Client: The residue that catches my eye is a phenylalanine on one of the target's helices, with binder side chains gathered around it.
The target is a Bacillus GNAT family acetyltransferase, possibly just one domain: MGNYQNISFKKAEEKDLDFLFKLYTSDEVVEQALSPDIKLNNPENLLDTIEFLRDESNGALYIVKNHTKPIGVGIIYDYSKFHQRAKIGISLLKDCTNEGFGSVIFNFLMEKLKEKEAIIKISAEVFEYNPLAIRFIEKKGFINECTFQKHIKKNNQFYDFKIYSTWLT
The starting minibinder is: MTREERRRERRRNRERRLRNFMISFRFIGFASGAGGPGFEEYFEEQALKLLRKLLREDEEEERRE

Predicted complex (target, then binder):
Amino acid sequence: MGNYQNISFKKAEEKDLDFLFKLYTSDEVVEQALSPDIKLNNPENLLDTIEFLRDESNGALYIVKNHTKPIGVGIIYDYSKFHQRAKIGISLLKDCTNEGFGSVIFNFLMEKLKEKEAIIKISAEVFEYNPLAIRFIEKKGFINECTFQKHIKKNNQFYDFKIYSTWLT
Amino acid sequence: MTREERRRERRRNRERRLRNFMISFRFIGFASGAGGPGFEEYFEEQALKLLRKLLREDEEEERRE
Repeated sequence: MGNYQNISFKKAEEKDLDFLFKLYTSDEVVEQALSPDIKLNNPENLLDTIEFLRDESNGALYIVKNHTKPIGVGIIYDYSKFHQRAKIGISLLKDCTNEGFGSVIFNFLMEKLKEKEAIIKISAEVFEYNPLAIRFIEKKGFINECTFQKHIKKNNQFYDFKIYSTWLT
Repeated sequence: MTREERRRERRRNRERRLRNFMISFRFIGFASGAGGPGFEEYFEEQALKLLRKLLREDEEEERRE
């Protein structure tokens, strides 16, 4: 409630490299990666991706801060102006989960998408092995549109891949 | 540095930047939950957009020489 008044958002830029590197090399985020051979080796790996995502036609990567402290990101990807749809994602530092920040980021992303020329479908992709994300997106009223059974191999086991969607008609 | 040497350096730099993009963009996608059907096509499309941008930048630099 009161601790959300100082949450701010801005598009990622070069000065955010150290934070993004910290976030995306954290144990929790690395454990979510599908392929062990994809590795982020230094902050400079991110430069062209950050710049690429500053162009709204490519998506968006937002840095989220509580006061002056970066706590996570919100991302818009797979954006199609023609088909009027997009996908969203949220990542938080471990110490910032379960404090309501996810909902604040979610509301910001939804607001940004409503500004984008009559988006009518918003989706979130969720892995079976991330039940907190599933519970979160279900509480936001998204509907499990699709489940691809045993679609993801992780740690020599197979997991479902799920697409949750909402429509803004 | 000769014109040909500058062209080779630009190509090496472009290739390095594209490799960095392919690593980081795919990793950020996976960390954000991306990885379902159609992600490969989406990723390829974004990589092609970046490549075209880098080629245009190199052409502009070459014209300034």

Consultant: That is target F52, and both binder helices meet it, while the loop between them lies against the target's strands. These structures and outcomes all come from a prediction model, and real binding may differ.

Client: Imagine the starting binder with only F30W. How would its affinity compare?

Consultant: Predicted affinity is roughly unchanged. On the binder's first helix, phenylalanine rests on target I38, whereas tryptophan reaches L34, F127 and I152. Trading one hydrophobic contact surface for another apparently gains nothing, so the start remains the running best.

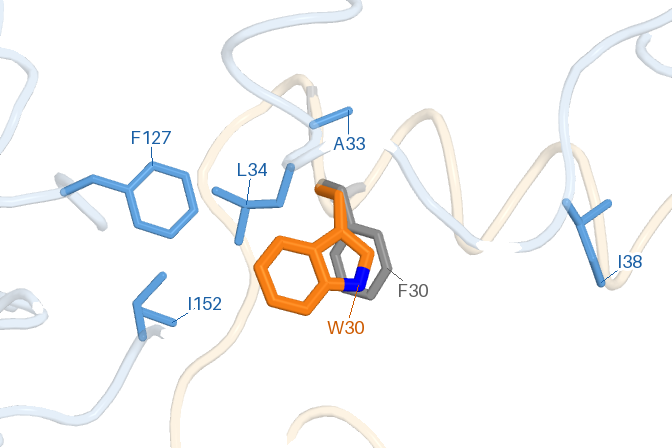
F30W near target L34, I38, F127 and I152, with the old side chain gray, the new orange and target residues blue. Throughout, dashed lines are the polar contacts of just the one model drawn; the text follows the consensus of the predictions, so the two can differ.

Client: Tell me plainly whether A34G helps or harms.

Consultant: It harms predicted binding. This loop alanine sits against target Y77, and the variant has no reliable placement. Glycine removes the methyl group and frees the backbone, and either could matter.

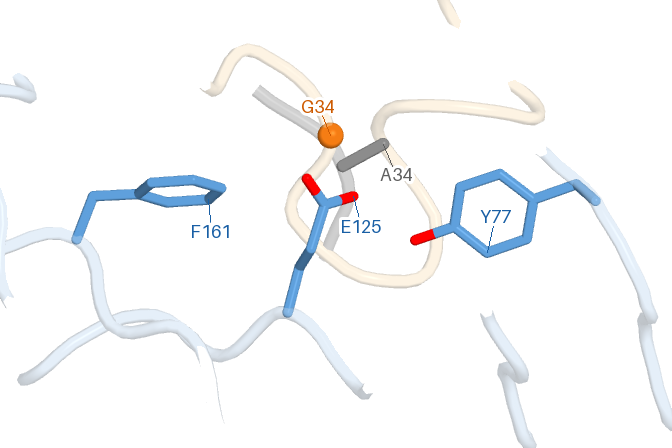
A34G beside target Y77, E125 and F161.

Client: Could F21E cost the binder some grip?

Consultant: Yes, the modelled grip loosens. This first-helix ring covers target D48, T49 and F52. Glutamate gives up that packing and brings negative charge near D48, which may explain why the model cannot dock it convincingly.

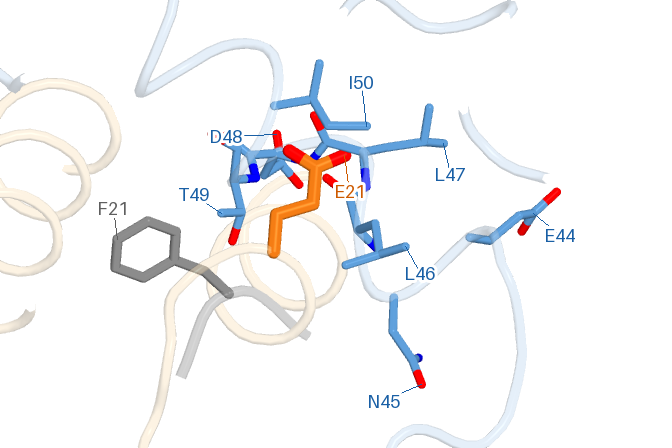
F21E overlaid on the earlier pose, near target D48 and T49.

Client: Is A34V bad news?

Consultant: Yes, predicted binding suffers, and the pose becomes uncertain. With glycine also losing, I infer that the loop position against target Y77 suits a methyl group but not a branched side chain.

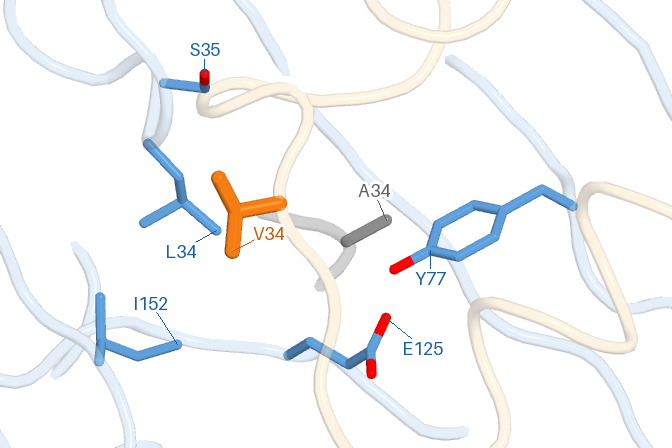
A34V overlaid on the earlier pose, near target L34, Y77 and E125.

Client: How would affinity compare with F27E?

Consultant: Predicted affinity is higher, making this the running best. The first-helix phenylalanine touches target Y24, I38 and L40, while glutamate keeps only L40. The contacts don't explain the gain, though a flexible polar side chain may sit more easily beside that target loop.

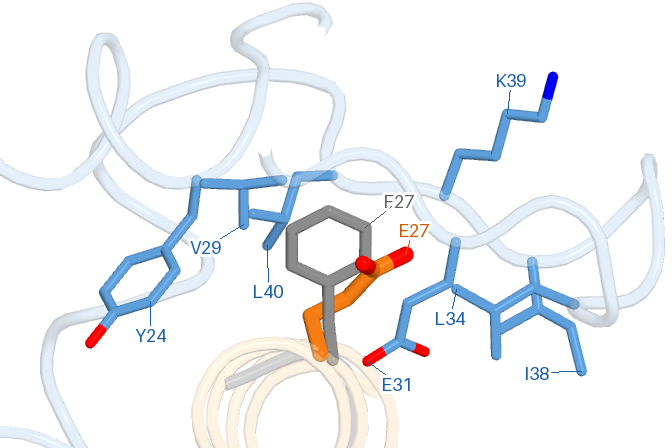
F27E among target Y24, I38, K39 and L40.

Client: Does K49E help or harm?

Consultant: It harms predicted binding greatly. On the binder's second helix, lysine lies along target F52 and hydrogen bonds to N58. Glutamate is shorter, oppositely charged and unable to donate that bond, which could be why no dependable pose emerges.

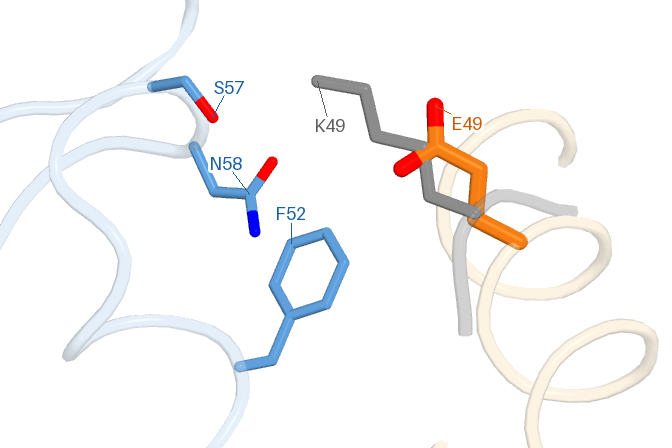
K49E beside target F52, S57 and N58.

Client: Could S24Y with L50A weaken the grip?

Consultant: Yes, the modelled grip loosens drastically, with no clear docking. Binder S24, on the first helix, touches target L46 and hydrogen bonds to T49 and the backbone of N45. Binder L50, on the second, rests on target F52. Tyrosine may crowd one site and alanine underfill the other, but this trial cannot separate them.

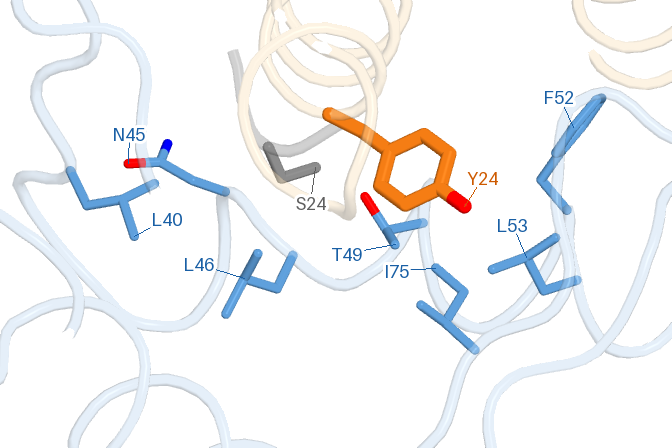
S24Y near target N45, L46 and T49.

Client: Is F30M with L50F bad news?

Consultant: No, predicted binding rises, and both carry forward with F27E. Methionine keeps the contact with target L34 that binder F30 makes in the running best. The new ring at 50 retains target F52 and adds D48. Binder K49 gains a hydrogen bond to target S57 and packing on N58, while binder R17 stops packing on D48. Fuller coverage around F52 may help, but neither substitution earns the credit alone.

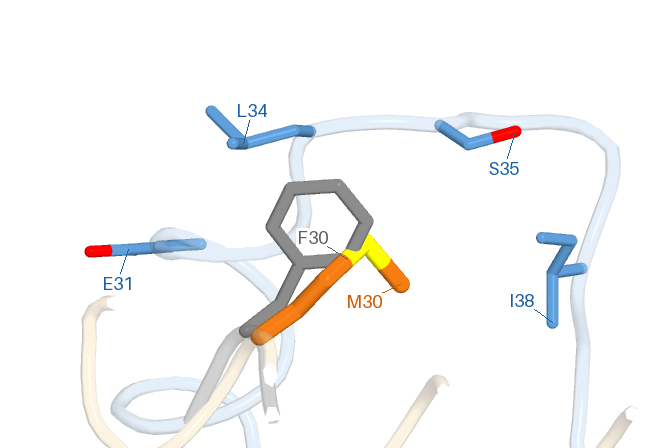
F30M beside target L34, S35 and I38.

Client: Imagine the running best with only K49Q. How does it compare?

Consultant: Predicted affinity is lower. Glutamine still touches target F52 but loses the hydrogen bonds to S57 and N58. Together with the glutamate result, that suggests lysine's reach and charged tip both suit this spot.

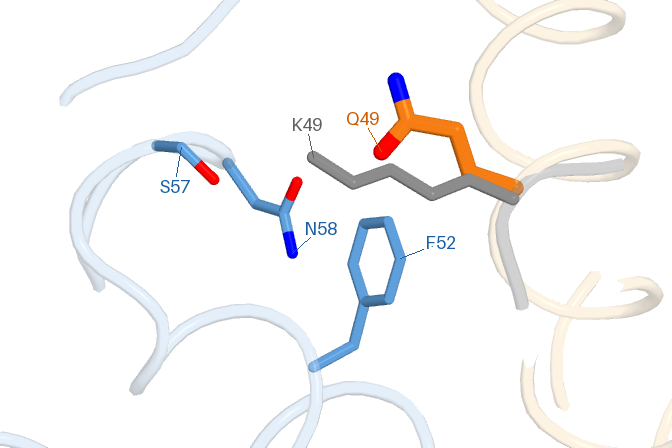
K49Q beside target F52, S57 and N58.

Client: Plainly, does A31I help or harm?

Consultant: It harms, in the prediction. This first-helix alanine meets target Y24, and isoleucine keeps that contact while adding V29. Its branched bulk may fit poorly despite the extra hydrophobic surface.

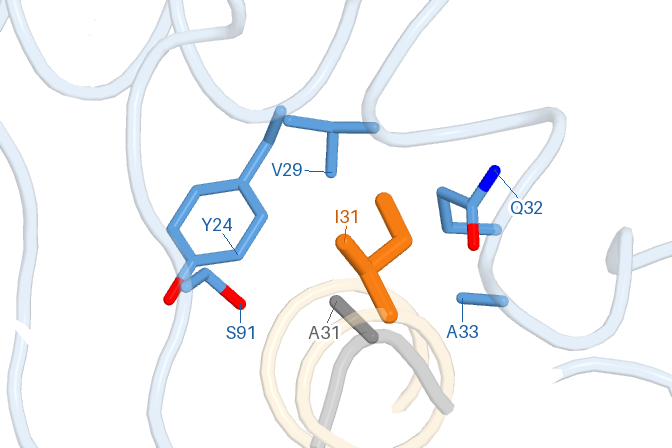
A31I near target Y24 and V29.

Client: Could A34R with Y42K cost some grip?

Consultant: Yes, the expected loss is large, and the binder's placement is doubtful. Binder A34 and second-helix Y42 both lean on target Y77, and Y42 also packs on D78 and hydrogen bonds to its backbone. Long, charged replacements probably disrupt that arrangement, though either could be responsible.

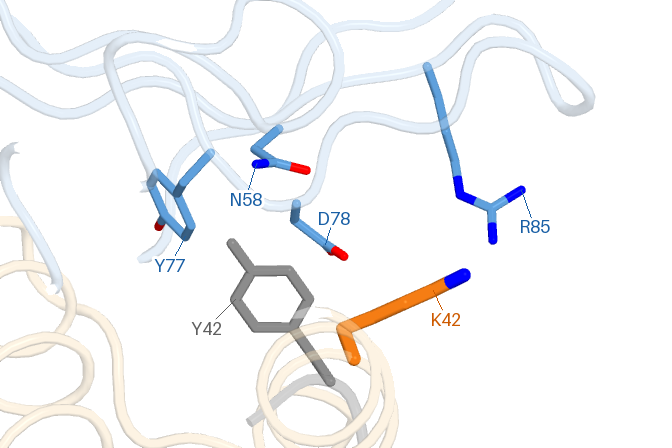
Y42K near target Y77, D78 and R85.

Client: Is A31F bad news for binding?

Consultant: Yes, computed binding falls. The ring meets target Y24 just as alanine does, but binder I28 loses target L46. The extra bulk may nudge the helix away from its neighboring contact.

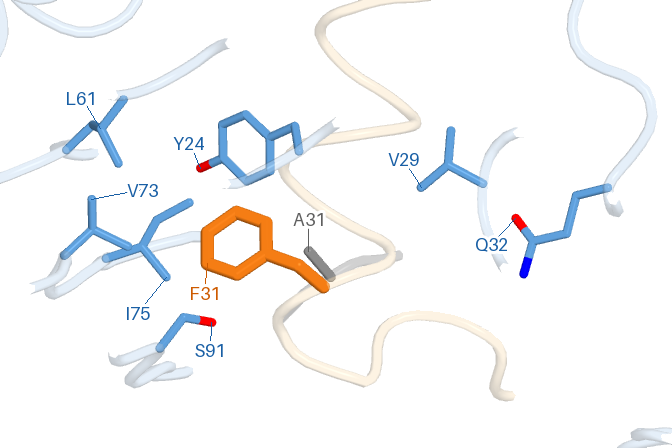
A31F near target Y24, V29 and L61.

Client: What happens to affinity with S24W?

Consultant: Predicted affinity is far lower. Tryptophan spreads over target L34, I38, K39, L40, N45 and L46, but serine's hydrogen bonds vanish and the binder shifts. Binder E27 trades target L40 for hydrogen bonds to S35, while binder A31 leaves target Y24 and binder P37 leaves target F148. The ring seems to make room at the expense of the wider fit.

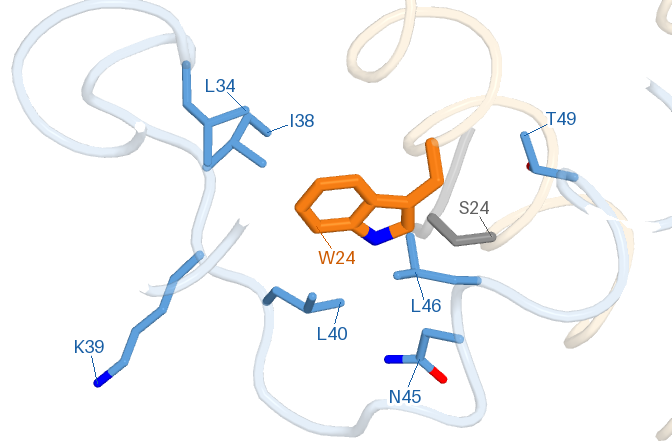
S24W among target I38, L40, N45, L46 and T49.

Client: Does G33V with G35H help or harm?

Consultant: The pair badly harms predicted binding and leaves the pose unresolved. These loop glycines only graze the target, near E125 and F161. They may supply a tight turn or clearance that larger residues cannot, though their separate roles are unknown.

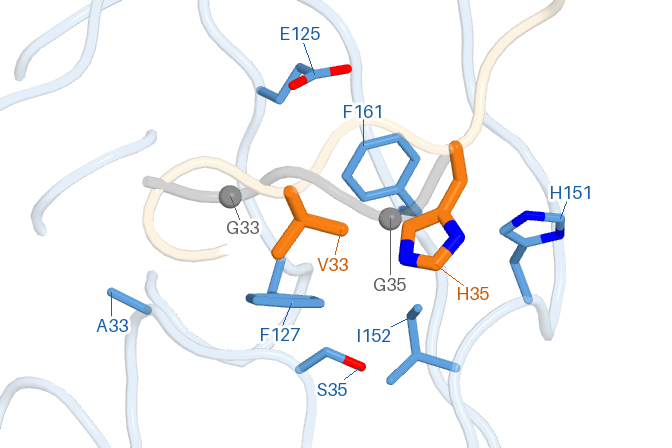
G33V and G35H near target E125, F127, H151 and F161.

Client: Could E27K with Y42I loosen the grip?

Consultant: Yes, severely, by the prediction, and no trustworthy complex forms. Lysine reverses the charge beside target L40, while isoleucine removes the ring against Y77 and D78 and the hydroxyl that can bond to D78's backbone. Both trials replacing binder Y42 lose heavily, but neither isolates it.

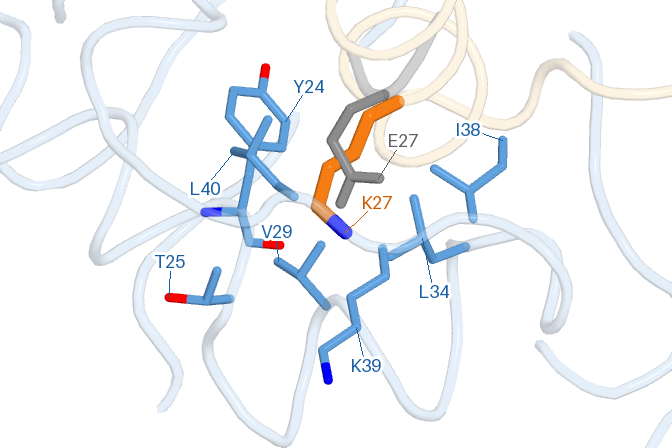
E27K near target I38, K39 and L40.

Client: Is S24L bad news?

Consultant: Yes, predicted binding drops sharply, without a settled pose. Leucine cannot reproduce serine's side-chain hydrogen bonding beside target N45 and T49. Like tyrosine and tryptophan, it is probably too large here.

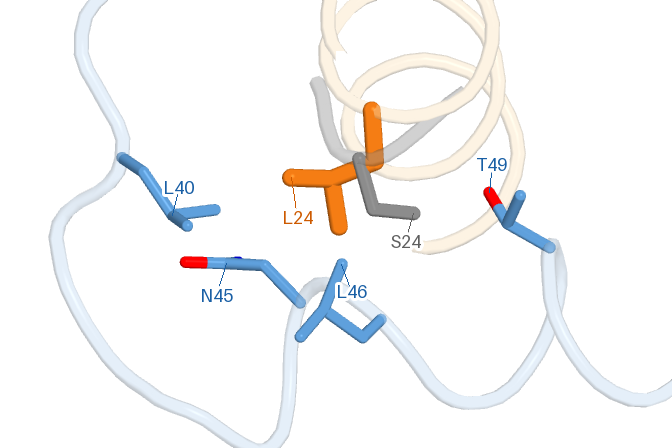
S24L near target N45, L46 and T49.

Client: How would F21E with G36A compare?

Consultant: Predicted affinity is much lower, and the docking is unreliable. Binder F21's packing on target T49 and F52 goes, and a methyl appears where the loop skims target E125, H151 and F161. F21E loses by itself on an earlier design, so G36A's share is unclear.

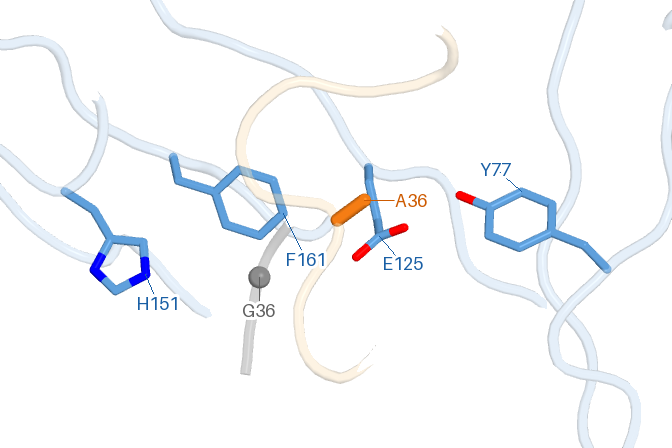
G36A overlaid on the earlier pose, near target E125, H151 and F161.

Client: Tell me whether G29M helps or harms.

Consultant: It helps predicted binding and joins the running best. This first-helix glycine has no lasting target contact, whereas methionine reaches I75 and Y77 on a target strand. Binder F25 gains a backbone hydrogen bond to target T49 but loses L53. Methionine probably fills vacant hydrophobic space, and it also favors a helix more than glycine does.

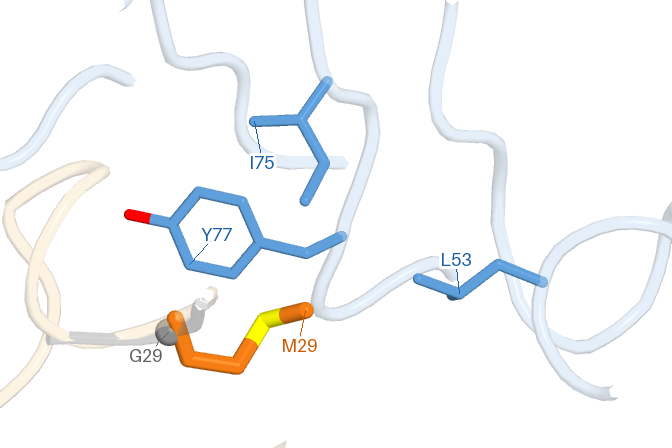
G29M near target L53, I75 and Y77.

Client: Could A31R cost some grip?

Consultant: Yes, the modelled grip loosens. Arginine keeps target Y24, adds V29, V30 and P36, and makes a backbone hydrogen bond with S91. Neighboring binder residues gain contacts too, so the contacts alone don't explain the loss. As with isoleucine and phenylalanine, the position may simply prefer something small.

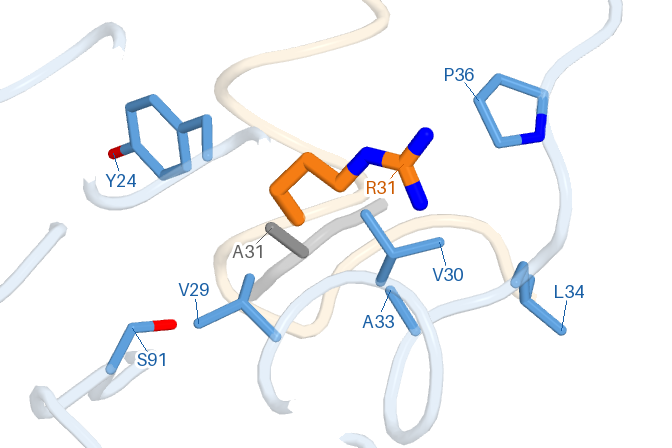
A31R among target Y24, V29, V30, P36 and S91.

Client: Which design is best overall?

Consultant: The one carrying F27E, G29M, F30M and L50F. It is predicted to bind far better than the start, with a confidently modelled interface.
Its sequence is: MTREERRRERRRNRERRLRNFMISFREIMMASGAGGPGFEEYFEEQALKFLRKLLREDEEEERRE

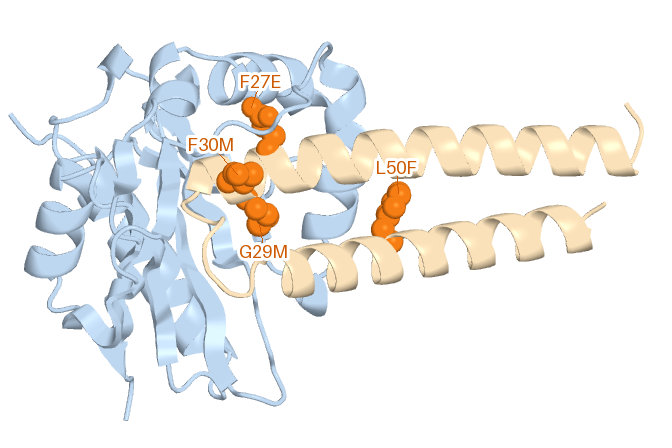
The final complex, with the target pale blue, the binder pale orange and side chains that differ from the start as orange spheres.

Client: So what does this target want from a binder?

Consultant: The predictions favor hydrophobic cover around target F52, from binder F21, F25 and F50, with K49 reaching past it to hydrogen bond with target S57 and N58. They favor a small hydrogen-bonding serine at binder 24, against target N45 and T49. Nearby, binder N20 bonds to target N45 and binder R17 forms a salt bridge with target D48, though neither is varied.

Further along, they favor methionine at binder 29 against target I75 and Y77, glutamate over phenylalanine at 27, and alanine at 31 and 34. Methionine at 30 and phenylalanine at 50 are supported only as a pair. Keeping binder Y42 and the loop glycines looks prudent, although that evidence also comes from paired substitutions.

The predictions argue against bulk at binder 24, 31 and 34, glycine at 34, and glutamate at 21 or 49. Extra size seems to pay where there is vacant space to fill, while added contacts at an already snug position tend to come with weaker predicted binding.